Designing a minibinder against a bacterial bleomycin resistance protein

The surface that the binder covers on the bleomycin resistance protein is made largely of loops, with short stretches of helix and strand. It mixes phenylalanines, prolines and other nonpolar side chains with acidic and basic ones.

Target sequence: MTIGAAIPILRIFDEAVARKFYVDYLGFTVQWEHRFEPQLPLYMRVERDQCTLDLSQHHGDGTPGTVLWIPVTDVLALHEQVHSRRDLFPLRPGIDPDGPGGPTMDVPDPFGNSLRFAQNVS

Starting binder, 69 residues: SRPRRILRAIYRAALYLYRRSNPYMRVIFESFMDQLRQILREGPDEEDVRYGREYFEVNAREYLRERRR

The two are predicted to dock like this:
């Protein structure tokens, strides 16, 4: 018996803005989505490469101010990608070269969460 | 400039709601205000205005939902 990798649940409160940020801007793909009824809160799973996140409109799922440490192989390449998509999300996140595991780029989402993309130095 | 003036007005509106917010909404408005300060420091343009308005609207809607609790 094994325990798998954690899948973070992040609170969202606007579906269109969440899709624009996670899918269009950051390039995640929607794996599945669920509502009990059309007017009820959305729960959505998104993936990119080995990163899986759940995005939930349900009150009580997720806590604002959450920071996720997300390993990336090339943080400069991701930096170039997000800066090229400024028409979708106008922030220009910087790279902190002195992160504890190597260079990092903090990308805040629209809902008070922060994605810290970290390149391991080898 | 017009983008800078509008974004400062949005920042002041966000600060107004922040001061009236529960701990949940304070975290969200702090993140938004930090983002606006970065945009203002970096020389904003009209796309920044569109973004600032859109995000403020989303955050203000959540603020109103939280007050109904």
């Amino acid at each position: 018996m094994t325990i798998g990798a954690a899948i973070p649940i992040l609170r969202i409160f606007d579906e269109a803005v969440a899709r624009k940020f996670y899918v269009d801007y950051l390039g995640f793909t929607v794996q599945w989505e669920h509502r009990f009824e059309p007017q009820l809160p959305l729960y959505m799973r998104v993936e990119r490469d080995q990163c899986t996140l759940d995005l939930s409109q349900h009150h009580g799922d997720g806590t604002p101010g959450t920071v996720l440490w997300i390993p990336v192989t090339d943080v400069l390449a991701l930096h170039e990608q997000v800066h090229s998509r400024r028409d979708l999300f106008p922030l220009r996140p910087g790279i902190d070269p002195d992160g504890p595991g190597g260079p990092t780029m903090d990308v805040p989402d629209p809902f008070g969460n922060s994605l810290r993309f970290a390149q391991n130095v080898s | 400039s017009r983008p800078r003036r509008i974004l400062r007005a949005i920042y002041r509106a966000a600060l107004y709601l922040y001061r009236r917010s529960n701990p949940y909404m304070r975290v969200i408005f702090e993140s938004f205000m930090d983002q606006l300060r970065q945009i203002l420091r970096e020389g904003p343009d009209e796309e920044d205005v569109r973004y600032g308005r859109e995000y403020f609207e989303v955050n203000a809607r959540e603020y109103l939902r939280e007050r109904r609790r």

All structures and binding outcomes here are computed predictions, not measurements. Each variant is made from the current lead, the best design so far. Substituted residues belong to the binder, and the partners they contact belong to the target.

1. V27->M/S31->N changes helix 2, where V27 rests on target P64 and S31 grazes P108 and G112. The variant falls far behind the starting design in the prediction. The binder cannot be placed reliably, perhaps because one or both larger side chains crowd the interface.

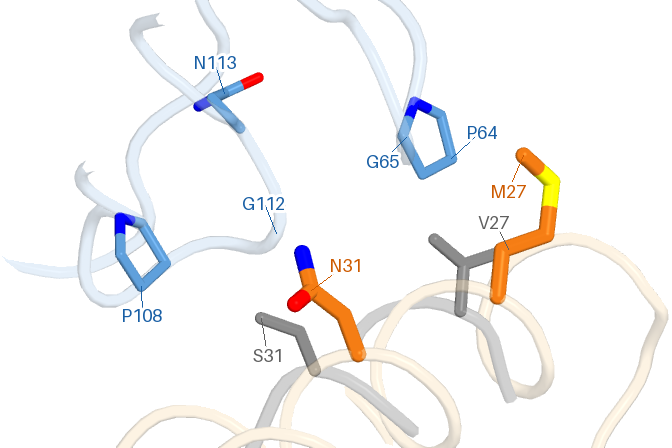
V27->M/S31->N with target P64, G65, P108 and G112; old side chains are gray, new ones orange and target residues blue. Throughout, dashed lines are the polar contacts of just the one model drawn; the text counts only contacts that most of the models share.

2. E42->Q removes a charge from a helix 2 residue that only brushes target R92. The modelled interaction is about unchanged, and the starting design stays. Q42 lies against R92, while binder Q38 loses its hydrogen bond to that residue's backbone, so gains and losses may cancel.

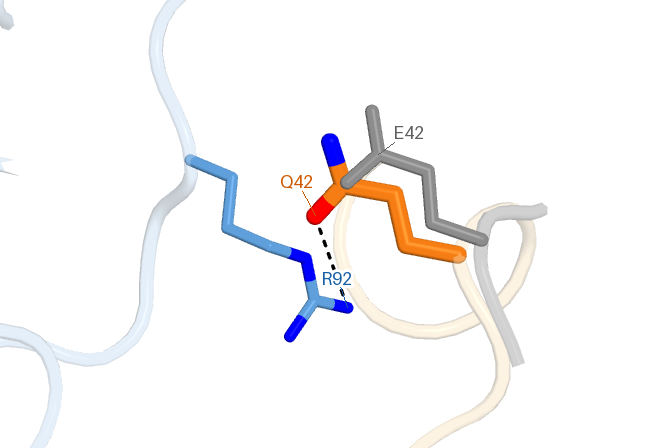
E42->Q beside target R92.

3. I28->R/I39->V/E54->D/E62->H spans two helices. I28 touches target F13 and P64, I39 touches L91, E54 pairs with K20, and E62 pairs with R11 while contacting F13. The variant underperforms badly in silico. No dependable pose emerges; a charge on a nonpolar patch and disrupted salt bridges are both plausible causes.

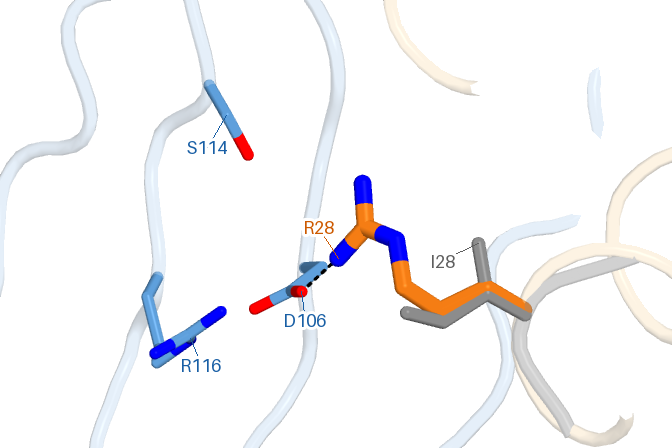
I28->R with target D106, S114 and R116, the old binder overlaid on the new pose.

4. Y55->K/R61->A alters helix 3, where Y55 lies on target V17, F89 and P110, and R61 forms a salt bridge with D14. In the prediction it scores far below the current lead. Its placement is uncertain, though lysine probably suits the tyrosine's nonpolar neighbors poorly.

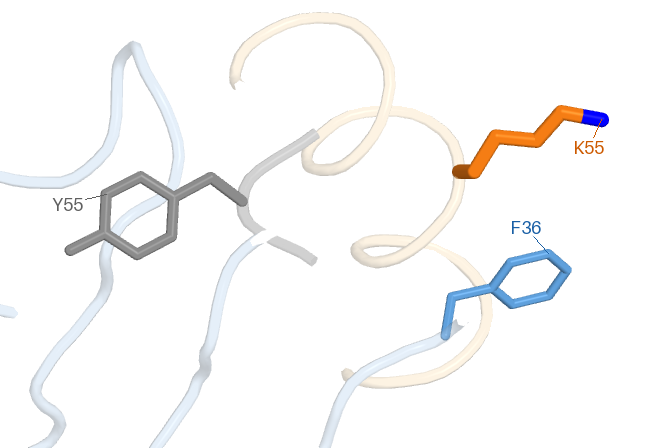
Y55->K with target F36, the old binder overlaid on the new pose.

5. V27->P/Y55->I replaces the valine on target P64 and the tyrosine on V17, F89 and P110. The modelled interaction gets stronger, making this the current lead. P27 covers P64 and G65, while I55 keeps only P110. Binder I28 and V58 now reach target F111, and binder N59 hydrogen-bonds to the P110 backbone. A smaller residue at 55 may let the helices settle closer, but either substitution could be responsible.

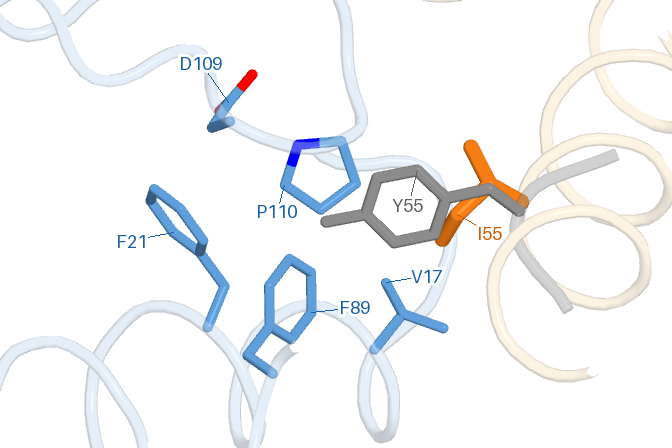
Y55->I among target V17, F21, F89 and P110.

6. Y24->T shortens a loop residue that hydrogen-bonds to target R11 and leans on P64. The variant comes out behind in the prediction. T24 retains P64 but lacks the hydrogen bond, probably because its hydroxyl cannot reach as far as tyrosine's.

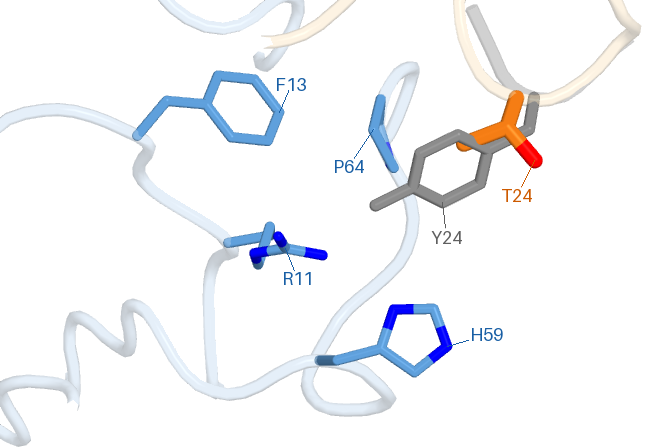
Y24->T with target R11, F13, H59 and P64.

7. E30->K/S31->N changes a glutamate with no stable target partner and a serine that skims target P108, D109 and G112. The pair underperforms in silico. N31 sits against G112 and hydrogen-bonds to its backbone, so the contacts do not explain the decline.

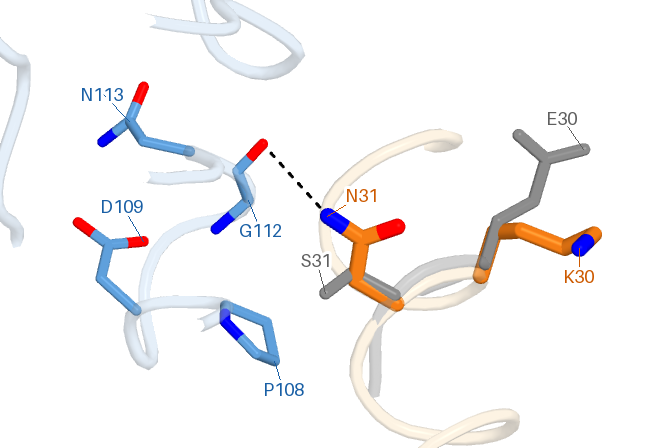
E30->K/S31->N with target P108, D109, G112 and N113.

8. P27->L/D48->K/E54->M/I55->M changes four residues. P27 covers target P64 and G65, D48 brushes P90 and R92, E54 touches V17 and pairs with K20, and I55 meets P110. The modelled interaction gets much weaker. K48 rests on P90, but the G65 contact, the salt bridges to target K20 and R92, and the packing of binder I28 and V58 against F111 disappear. These losses probably add up.

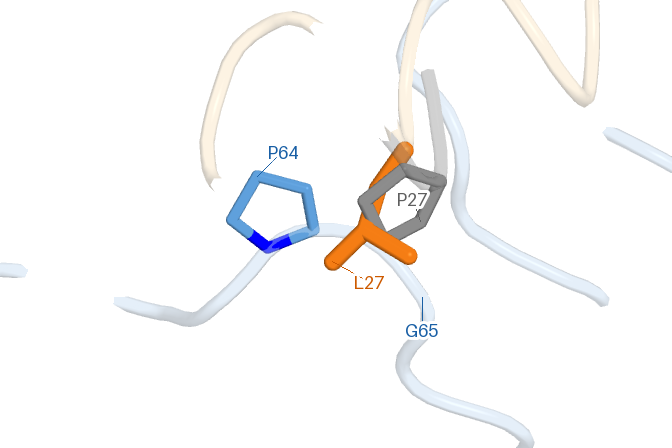
P27->L beside target P64 and G65.

9. D48->E/I55->K lengthens the acid near target P90 and R92 and replaces the isoleucine on P110. This variant scores far below the current lead in silico. It has no trustworthy pose, as with the earlier lysine at 55, which suggests that charge is unwelcome there.

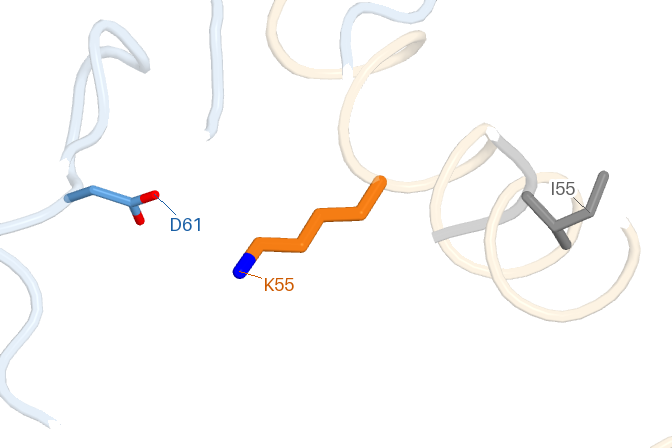
I55->K with target D61, the old binder overlaid on the new pose.

10. I55->E/E66->D changes the isoleucine on target P110 and shortens a glutamate that hydrogen-bonds to H59. The prediction puts it far behind, with no reliable placement. Position 55 seems to dislike either charge, although each charged residue there comes with a second substitution.

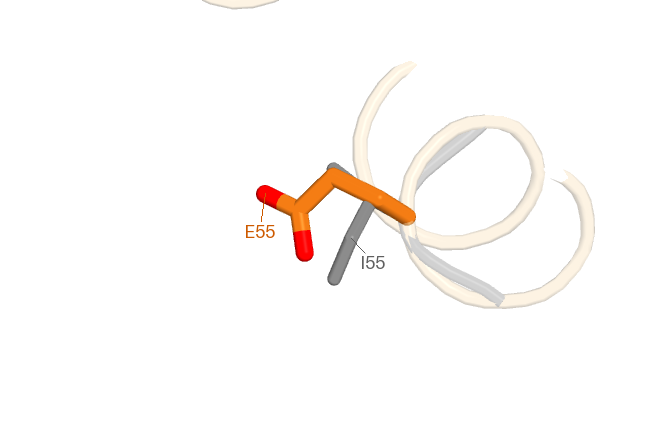
I55->E, the old binder overlaid on the new pose.

11. N59->L/E62->W replaces two polar residues on helix 3. N59 hydrogen-bonds to the backbone of target P110, while E62 pairs with R11 and touches F13. The variant underperforms heavily in silico. W62 still meets F13, but L59 only grazes F13 and P110. Losing both polar links is the likely cost, even though binder E66 now pairs with R11.

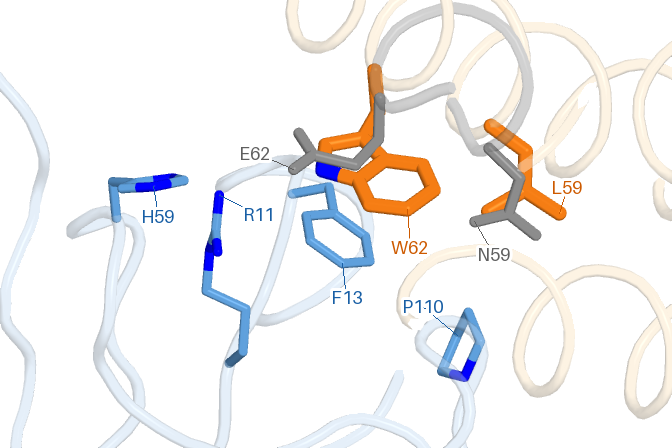
N59->L/E62->W with target R11, F13, H59 and P110.

12. E47->L/R69->Y changes a helix 3 glutamate that skims target R86, D87 and P90, and the terminal arginine resting on H59. It comes out ahead in the prediction and becomes the current lead. L47 makes the same faint contacts, Y69 has no steady partner, and binder N59 loses its hydrogen bond, leaving the gain unexplained.

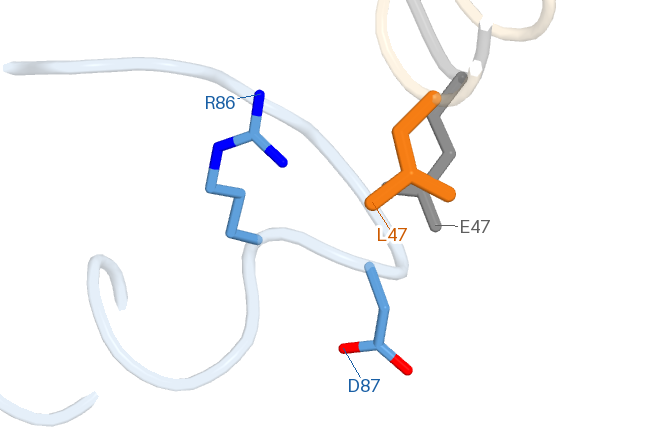
E47->L beside target R86 and D87.

13. I39->A trims a helix 2 side chain that by now only brushes target R92. The variant outperforms the current lead in silico and replaces it. A39 touches R92 just as lightly; binder E66 gains a hydrogen bond to H59, and binder I55 leaves P110. Less bulk may allow a small shift in seating.

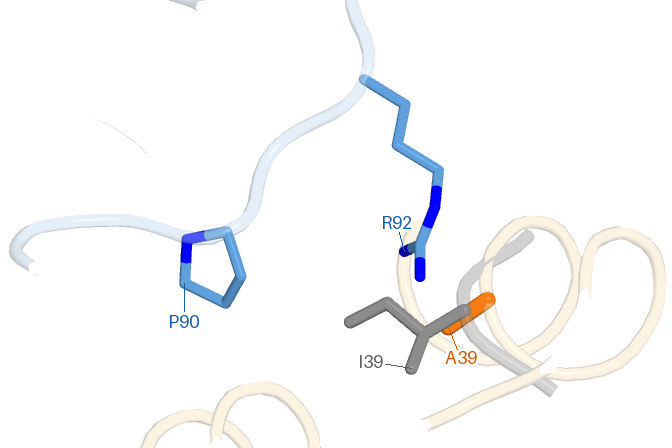
I39->A near target P90 and R92.

14. D45->N/L47->H changes a loop aspartate paired with target R86 and the leucine now lying on R86, D87 and P90. The modelled interaction gets weaker. H47 keeps only D87, and neither N45 nor binder D48 forms a salt bridge with R86. That arginine appears to favor acids at its tip and a nonpolar neighbor alongside.

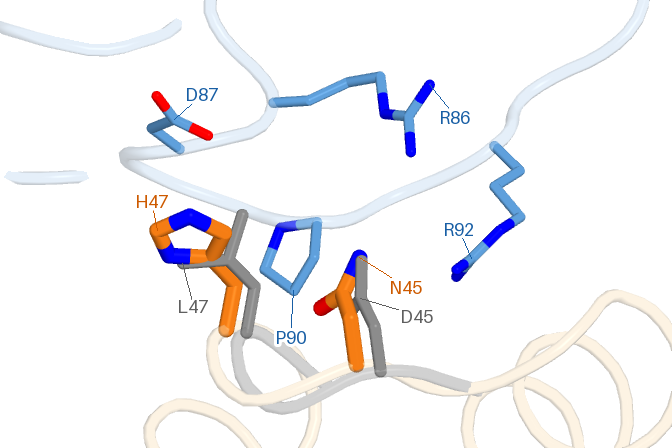
D45->N/L47->H with target R86, D87, P90 and R92.

15. I28->E/E54->K replaces the isoleucine on target F13, P64 and F111, and the glutamate that touches V17 and pairs with K20. The variant lands far behind in the prediction. E28 sits against F13, F111 and G112, while K54 keeps V17 without the salt bridge. Burying an acid and placing lysine near lysine probably both hurt.

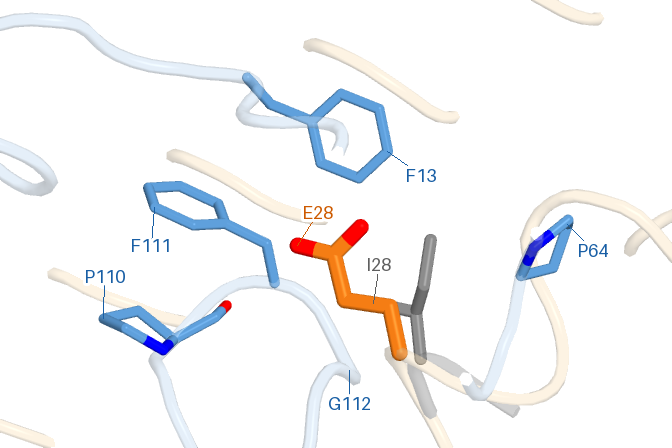
I28->E among target F13, P64, F111 and G112.

16. P23->A/E30->K/V58->L/Y69->R changes three residues without stable target contacts, plus V58, which lies on target F13 and D14. It scores above the current lead in silico and is kept. L58 adds V17, R69 regains H59, and binder Y24 now leans on R11, while A23 and K30 remain without partners. Fuller packing by leucine may help, though its share is not isolated. The presence of K30 here also points to N31 as the likelier problem in variant 7.

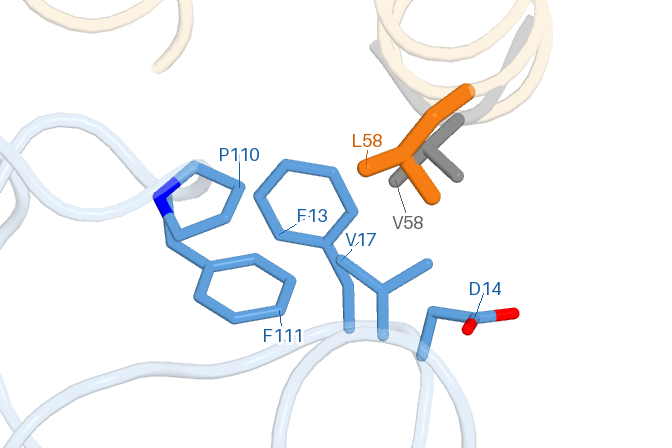
V58->L with target F13, D14, V17, P110 and F111.

Variant 16 is the best design overall, far ahead of the start in the prediction and with a confidently modelled interface. It carries P23->A/V27->P/E30->K/I39->A/E47->L/Y55->I/V58->L.

Final sequence: SRPRRILRAIYRAALYLYRRSNAYMRPIFKSFMDQLRQALREGPDELDVRYGREIFELNAREYLRERRR

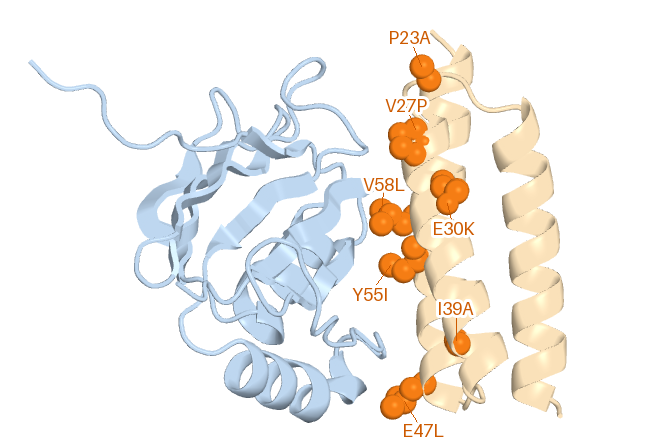
The final complex, with the target pale blue, the binder pale orange and side chains that differ from the start as orange spheres.

The predictions favor a nonpolar center: binder P27 on target P64 and G65, I28 on F13, P64 and F111, and L58 on F13 and V17. Binder Y51 covers a second patch at target F89, P90 and L91. Around these, they favor acids facing the target's bases, with binder E62 at R11, E54 at K20, D45 and D48 at R86, and E42 and D48 at R92. Binder position 24 does better with tyrosine's reach toward R11, position 39 with a small alanine, and positions 47 and 55 accommodate aliphatic side chains.

Mostly on the evidence of combined substitutions, the predictions argue against charge at binder positions 28 and 55, asparagine at 31, and removal of the acids that face target R11, K20 and R86.